Redesigning a minibinder against a bacterial four-helix bundle protein

The target, a bacterial four-helix bundle protein, has the sequence MELVVAVYQATSKFPQNEQYGLTSQLRRAAVSVPANIAEGAARNGSKEFLHFLGIASGSLSELDTLIDLSRQLGYLENTEELNGKIDDVGGLVMGLASSIRRKL

The starting binder, 77 residues long, has the sequence SESAKERAKRRAKKVVEMAEKLGLKYEVIDNEENGVLIVRVKLEEGLYLYFIFVYVDENGNETLTPQVFLVPEDDSQ

In silico complex, binder last:
Amino acid sequence: MELVVAVYQATSKFPQNEQYGLTSQLRRAAVSVPANIAEGAARNGSKEFLHFLGIASGSLSELDTLIDLSRQLGYLENTEELNGKIDDVGGLVMGLASSIRRKL
Amino acid sequence: SESAKERAKRRAKKVVEMAEKLGLKYEVIDNEENGVLIVRVKLEEGLYLYFIFVYVDENGNETLTPQVFLVPEDDSQ
Repeated sequence: MELVVAVYQATSKFPQNEQYGLTSQLRRAAVSVPANIAEGAARNGSKEFLHFLGIASGSLSELDTLIDLSRQLGYLENTEELNGKIDDVGGLVMGLASSIRRKL
Repeated sequence: SESAKERAKRRAKKVVEMAEKLGLKYEVIDNEENGVLIVRVKLEEGLYLYFIFVYVDENGNETLTPQVFLVPEDDSQ
């Protein structure tokens, strides 16, 4: 709830001309994180789970990059809360991936 | 005492009971091998809550890291 909601709230004040640009890209990346964790967990096999965790990790990297860009463009002033949420979820994804790799 | 896995299951059971009382569709994804338990609840068309309980850490030790996401459909891939 916190990461996706935070991204939607932060982007709600972006200029209208970003509706199909940064706003859309940030929201899509945020939603992709939990969706891919769940998809991987539903699949049979740990290698398949790692694949979907890789996709989730890529979406977190995209969020990190686009949030920094949004700050540099002046659309966001304080990104510490968003960065913290990205780091927390990133730690969960990386820790889960490490645990799975150790078992393989 | 109660393991992280047992705590995750108890929390997930409460989410399922809430979904059932509210008449909401839900899915339980139990990946016990990798220490992940997920309850995905459909709130309405195009809106989901994902309750993700990871009960192992990066070293395989017991822990419980819950995350909750509200996922709208209109911006998903």

The site is a largely helical surface, against which the binder lays a four-stranded sheet. At its center are the target's Pro34, Ile37, Ala38, Ala41 and Ala42, with the hydrophobic Phe49, Val89, Leu92 and Leu96 alongside. The target's Val5 and Tyr8 meet the binder's fourth strand, while its Ser46, Arg102 and Lys103 form hydrogen bonds with binder loops. All structures and binding effects here are computed estimates that await experimental testing. Each round makes one or more replacements in the baseline, the best binder so far.

Round 1 makes the replacements Leu49Ala/Tyr50Gln/Asp57Pro. On the binder's third strand, Leu49 has no steady target contact, while Tyr50 rests against the target's Pro34 and Ala38. Asp57, in a loop, grazes the target's Gly95 and Ser99. According to the prediction, this variant binds far worse than the baseline, and it finds no reliable position on the target. Trading an aromatic ring for a flexible polar chain may leave a nonpolar patch uncovered, but the other two replacements could also be responsible.

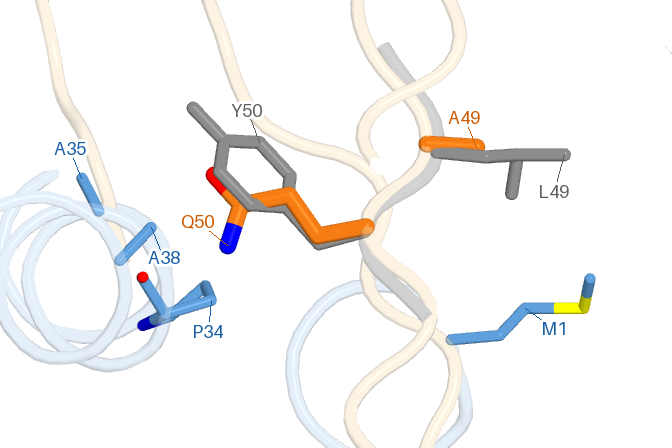
Tyr50Gln and Leu49Ala are overlaid on the baseline pose near the target's Pro34, Ala35 and Ala38, with old side chains gray, new ones orange and target residues blue. In every panel, a dashed line is a polar contact in that particular model; the text goes by what most predictions agree on, which may be fewer bonds.

Round 2 tests Ile29Ser/Glu58Arg/Ser76Asn. Ile29, on the first strand, covers the target's Ala38, Ala41 and Ala42. Glu58 lies against the target's Gly95 and hydrogen-bonds through its backbone to Arg102, and Ser76 brushes the target's Val31. In the model, the combination appears to compromise binding severely, leaving the pose uncertain. Serine offers little nonpolar surface to the alanines, and arginine could repel the target's Arg102, though these effects cannot be separated.

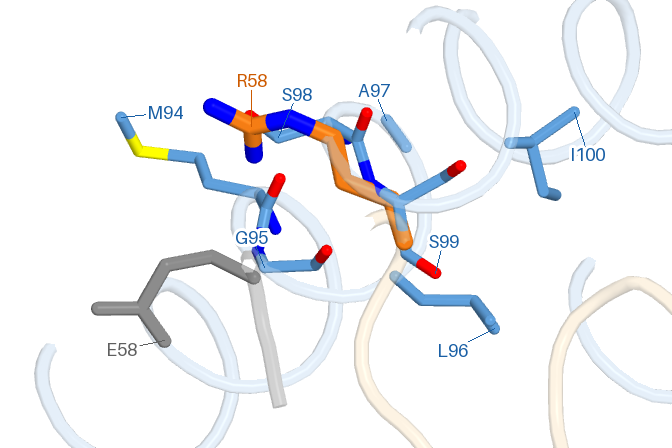
Glu58Arg is overlaid on the baseline pose beside the target's Gly95, Ser98 and Ser99.

Round 3 introduces Pro72Phe on the fourth strand, where the proline packs against the target's Tyr8. With this replacement, the binder's predicted hold loosens greatly, and no dependable complex emerges. Proline provides a compact ring and restricts the backbone, so the larger phenylalanine may fit poorly or alter the shape of the strand.

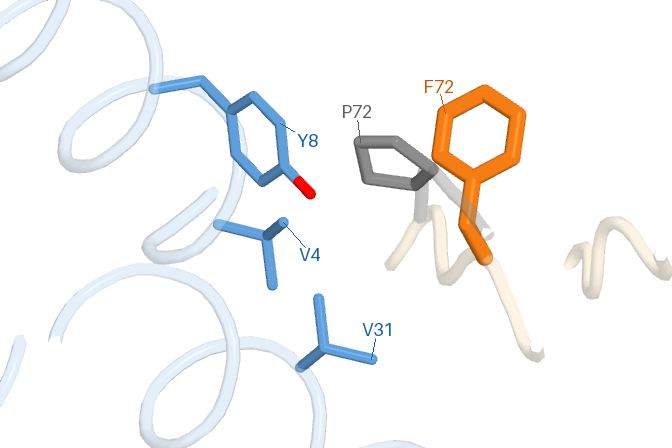
Pro72Phe is shown with the target's Val4, Tyr8 and Val31.

Round 4 combines Asn59Asp/Leu70Asp. The loop residue Asn59 only just reaches the target's Arg102, while Leu70, on the fourth strand, contacts the target's Val5. Following these replacements, predicted binding is sharply reduced, and the binder's placement becomes unclear. Aspartate is a poor partner for valine and is generally unfavorable in strands, which makes position 70 a plausible but unproven cause.

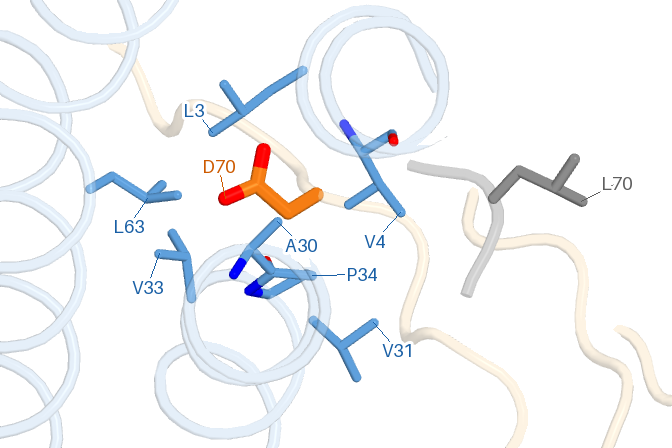
Leu70Asp is overlaid on the baseline pose with the target's Leu3, Val4, Val31 and Pro34.

Round 5 makes Pro66Ser, at a fourth-strand position that has no steady contact with the target. Here predicted binding goes up by a large margin, and the variant becomes the baseline. The serine makes no steady contact either, and the binder's Thr65 and Val71 lose their packing against the target's Leu92 and Val31, respectively. Contacts therefore do not explain the gain. Proline lacks a backbone amide hydrogen, so replacing it may allow a more regular sheet.

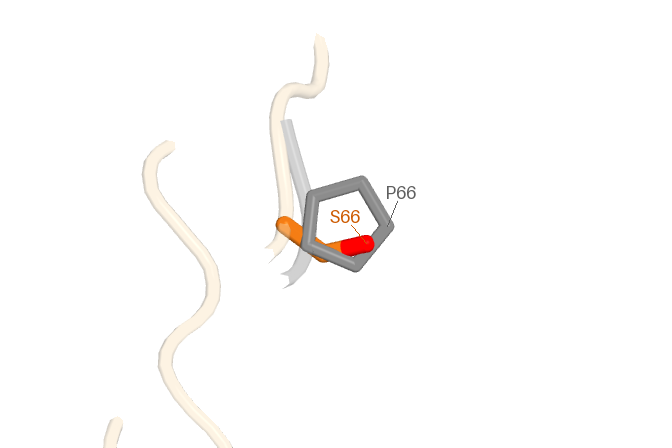
Pro66Ser is shown with no target residue close enough to draw.

Round 6 tests Leu37Ile/Val68Thr. Leu37, on the second strand, has no lasting target contact, and Val68, on the fourth, skims the target's Glu2. The prediction has this variant binding better than the baseline, and both replacements are kept. Ile37 and Thr68 in the binder touch no more than their predecessors, but its Asn59 gains a backbone hydrogen bond to the target's Arg102. Both new side chains branch at the beta carbon, which suits strands, so the benefit may be indirect. Neither can be credited alone.

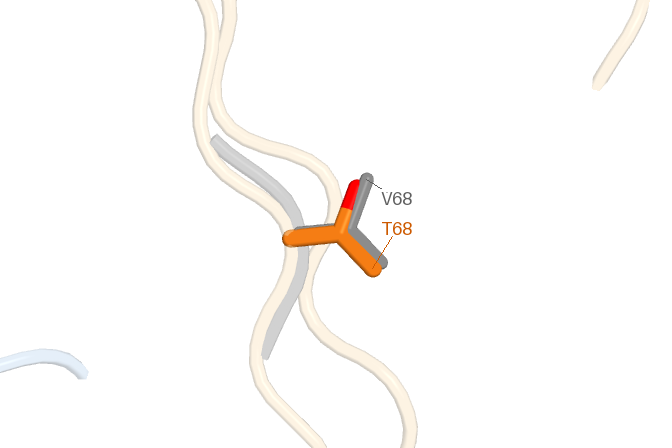
Val68Thr is shown with no target residue within drawing range.

Round 7 examines Leu70Lys. In the current baseline, Leu70 packs against the target's Val5 and forms a backbone hydrogen bond with its Glu2. The replacement appears to compromise binding in the model. Lysine retains both interactions, but the binder's Tyr50 loses contact with the target's Pro34. A nearby glutamate thus does not guarantee that a positive charge will help. Together with round 4, this suggests that position 70 prefers a nonpolar side chain to either charge.

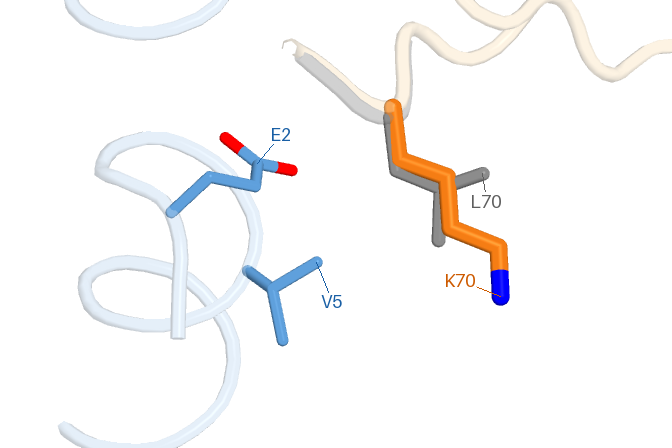
Leu70Lys is shown with the target's Glu2 and Val5.

Round 8 introduces Glu33Leu in a binder loop. Glu33 hydrogen-bonds to the target's Ser46 and, through its backbone, to the target's Lys103. With Glu33Leu, the predicted hold is essentially unchanged, and the baseline stands. Leucine keeps the backbone bond but loses the one to Ser46, and the binder's Asn34 also loses a bond to Lys103. These polar contacts may add little overall, as is common where water can take their place.

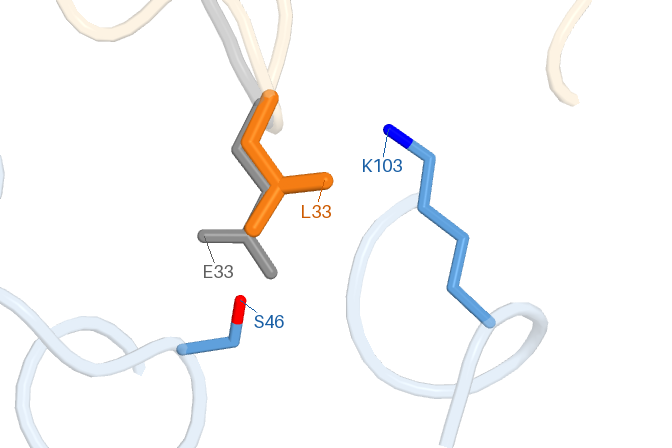
Glu33Leu is shown with the target's Ser46 and Lys103.

Round 9 makes Tyr50Val, replacing the ring that covers the target's Pro34 and Ala38. Following this replacement, predicted binding is reduced. Val50 makes no steady contact with the target. Although valine is hydrophobic and well suited to a strand, it is probably too short to reach these small side chains, whereas tyrosine presents a broad face to them.

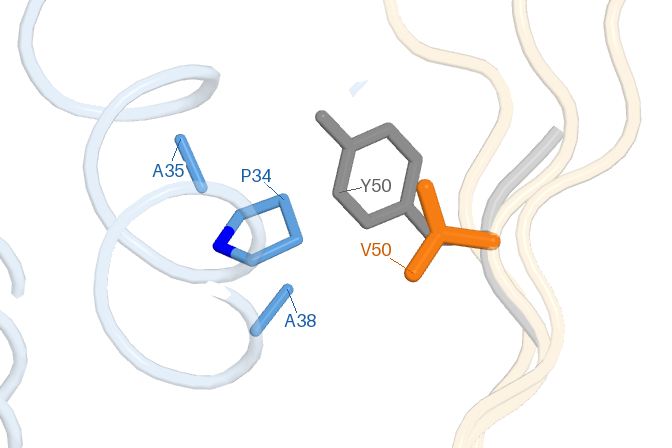
Tyr50Val is shown with the target's Pro34, Ala35 and Ala38.

Round 10 tests Ile29Val, where the isoleucine now sits against the target's Ala41 and Ala42. Computed binding goes down, so Ile29 stays. Valine still touches both alanines, and the identity of its partners does not explain the loss. With one carbon fewer, it may simply fill the space over them less completely.

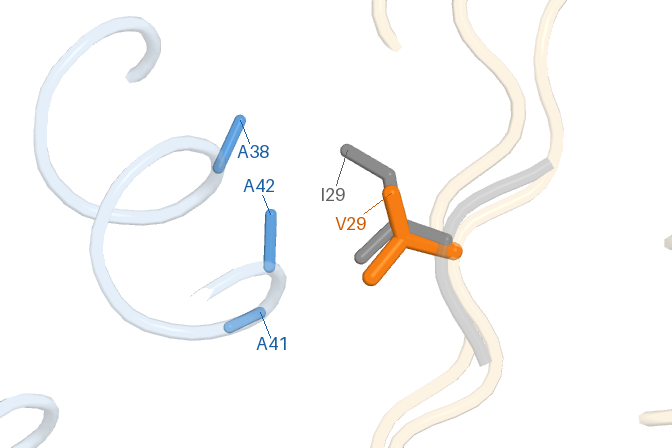
Ile29Val is shown with the target's Ala38, Ala41 and Ala42.

Round 11 combines Tyr50Asn/Val56Pro/Phe69Val. Tyr50 covers the target's Pro34 and Ala38, and the loop residue Val56 lightly touches the target's Ser99. Phe69, on the fourth strand, spans the target's Val4, Pro34 and Val89. According to the prediction, the variant binds far worse than the baseline, with no trustworthy pose. Removing both aromatic rings around Pro34 probably strips away much of the packing there, although the new proline may also distort its loop.

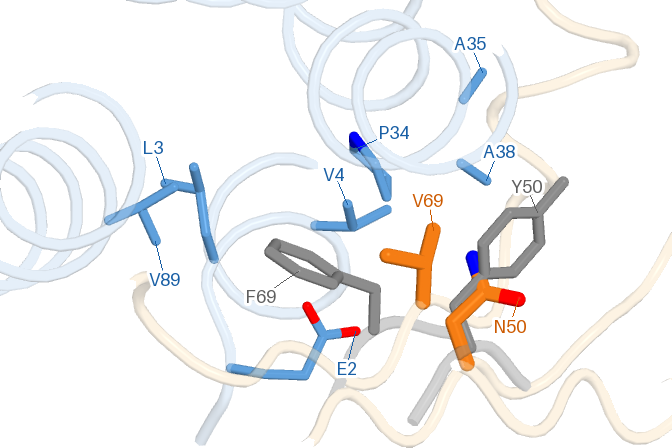
Phe69Val and Tyr50Asn are overlaid on the baseline pose near the target's Val4, Pro34, Ala38 and Val89.

Round 12 makes Leu22Lys in the binder's helix, where Leu22 has no steady target contact. The replacement appears to boost predicted binding and is carried forward. Lys22 likewise stays clear of the target, so the interface offers no direct explanation. If this position is exposed to solvent, a charged, helix-compatible residue may suit the binder's fold better.

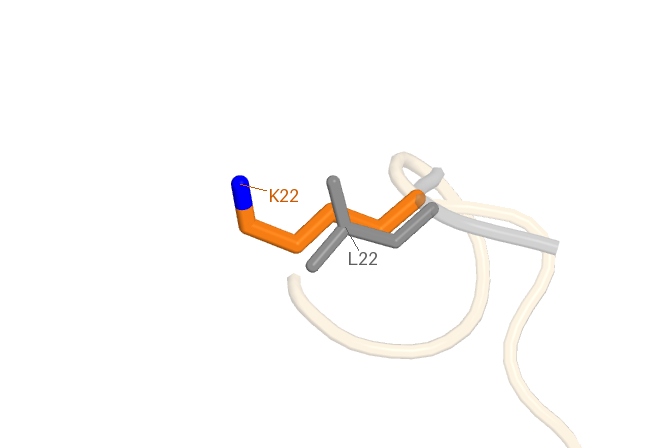
Leu22Lys is shown with no target residue near enough to include.

Round 13 introduces Ile38Val on the second strand, where the binder's isoleucine contacts the target's Ile37 and Ala38. With this replacement, the modelled hold stays about the same, and the baseline is retained. Valine keeps the Ala38 contact but no longer reaches the target's Ile37, while the binder's Val71 regains contact with the target's Val31. The same shortening that was costly at position 29 seems tolerable here.

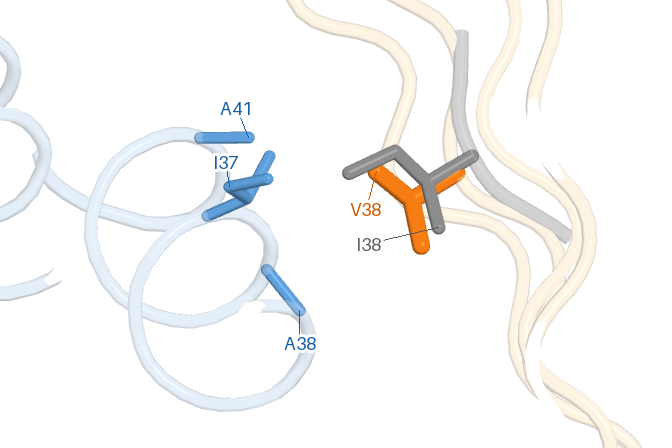
Ile38Val is shown with the target's Ile37, Ala38 and Ala41.

Round 14 tests Gln67Ala/Thr68Gln/Pro72Ile, all on the fourth strand. Gln67 lies across the target's Val89 and Leu92, Thr68 grazes its Glu2, and Pro72 meets its Tyr8. Following these replacements, predicted binding is greatly reduced. Ala67 loses Val89 and only brushes Leu92, while Gln68 still grazes Glu2 and Ile72 still packs against Tyr8. The clearest loss is at position 67, where glutamine's length seems to supply packing despite its polar tip. Losing the backbone restraint of Pro72 may matter too.

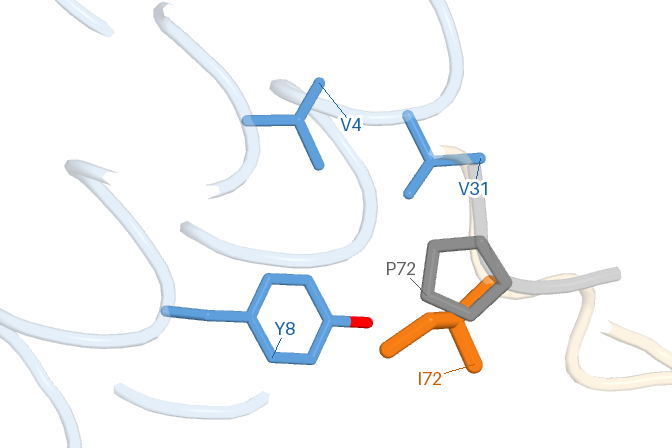
Pro72Ile is shown with the target's Val4, Tyr8 and Val31.

Round 15 examines Leu24Tyr, at a loop position with no steady target contact. Predicted binding stays roughly where it was, and the replacement is not kept. The tyrosine does not engage the target either, so its ring presumably has nothing to add to the interface.

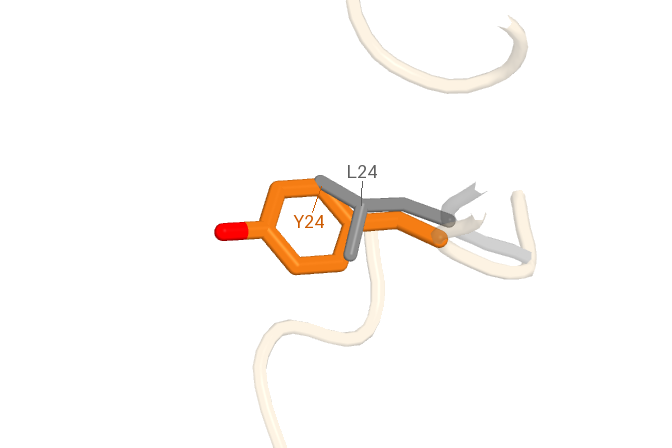
Leu24Tyr is shown with no target residue close enough to appear.

Round 16 combines Arg11Lys/Met18Glu/Ile38Val. Arg11 and Met18 lie in the binder's helix without steady target contacts, and Ile38 touches the target's Ile37 and Ala38. The variant is predicted to bind better than the baseline, and all three replacements are adopted. Lys11 and Glu18 remain off the interface, and Val38 packs only against Ala38. Because Ile38Val alone was about neutral, the gain probably involves one or both helix replacements. Glu18 could form a stabilizing salt bridge with the binder's Lys22, one turn away, but this is conjecture.

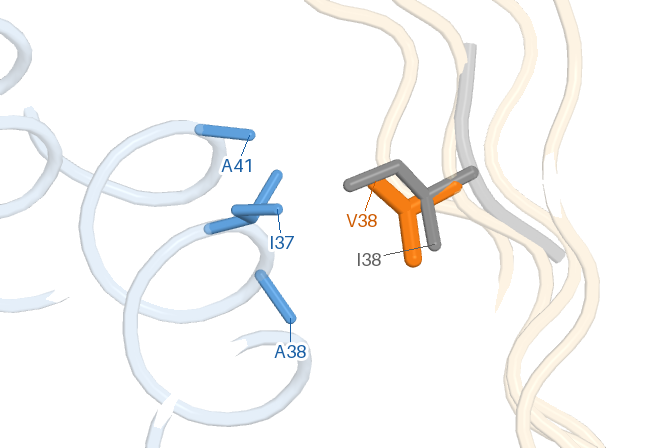
Ile38Val is shown beside the target's Ile37, Ala38 and Ala41.

Round 17 makes Ile29Leu/Glu58Leu/Pro72Arg. Ile29 contacts the target's Ala41 and Ala42, Glu58 its Gly95, and Pro72 its Tyr8. In the model, the combination appears to compromise binding, and it is set aside. Leu29 keeps Ala42 but trades Ala41 for Ala38. Leu58 only skims the target's Gly95 and Arg102, and Arg72 only skims its Tyr8 and Val31. The binder's Val56 gains packing against the target's Ser99, which apparently does not make up for the looser fit elsewhere.

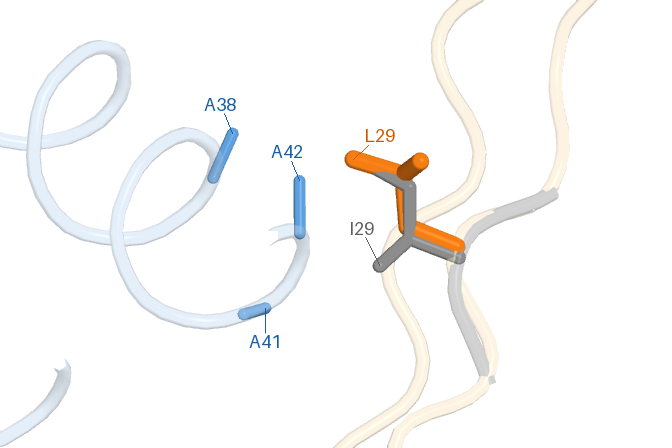
Ile29Leu is shown with the target's Ala38, Ala41 and Ala42.

The best design is therefore the round 16 variant, Arg11Lys/Met18Glu/Leu22Lys/Leu37Ile/Ile38Val/Pro66Ser/Val68Thr. It is predicted to bind far better than the starting binder, with a confidently modelled interface. Its sequence is SESAKERAKRKAKKVVEEAEKKGLKYEVIDNEENGVIVVRVKLEEGLYLYFIFVYVDENGNETLTSQTFLVPEDDSQ

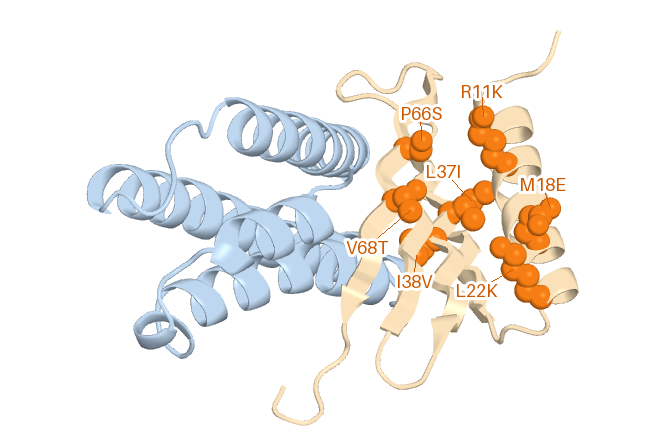
The final complex shows the target in pale blue and the binder in pale orange, with side chains that differ from the start as orange spheres.

For this target, the predictions favor a sheet whose side chains are large enough to cover the small residues at the center of the site. The best-supported binder choices are tyrosine at position 50 over the target's Pro34 and Ala38, isoleucine at 29 over its Ala41 and Ala42, leucine at 70 against its Val5, and proline at 72 against its Tyr8. The binder's Phe69 and the long Gln67 also appear important, though they were changed only in combinations. Its Val36, Ile52 and Val54, never varied, extend the nonpolar packing to the target's Phe49, Ile37, Leu92 and Leu96. Binder position 38 accepts isoleucine or valine, and the side-chain hydrogen bond at 33 seems dispensable.

The predictions argue against shortening the binder's residues 29 or 50, placing a charge at 70, replacing Pro72 with a bulky residue, or keeping proline at 66. The gains come mostly from positions with little or no target contact, so the favored approach is to preserve the nonpolar face while supporting it with regular strands and a more polar helix.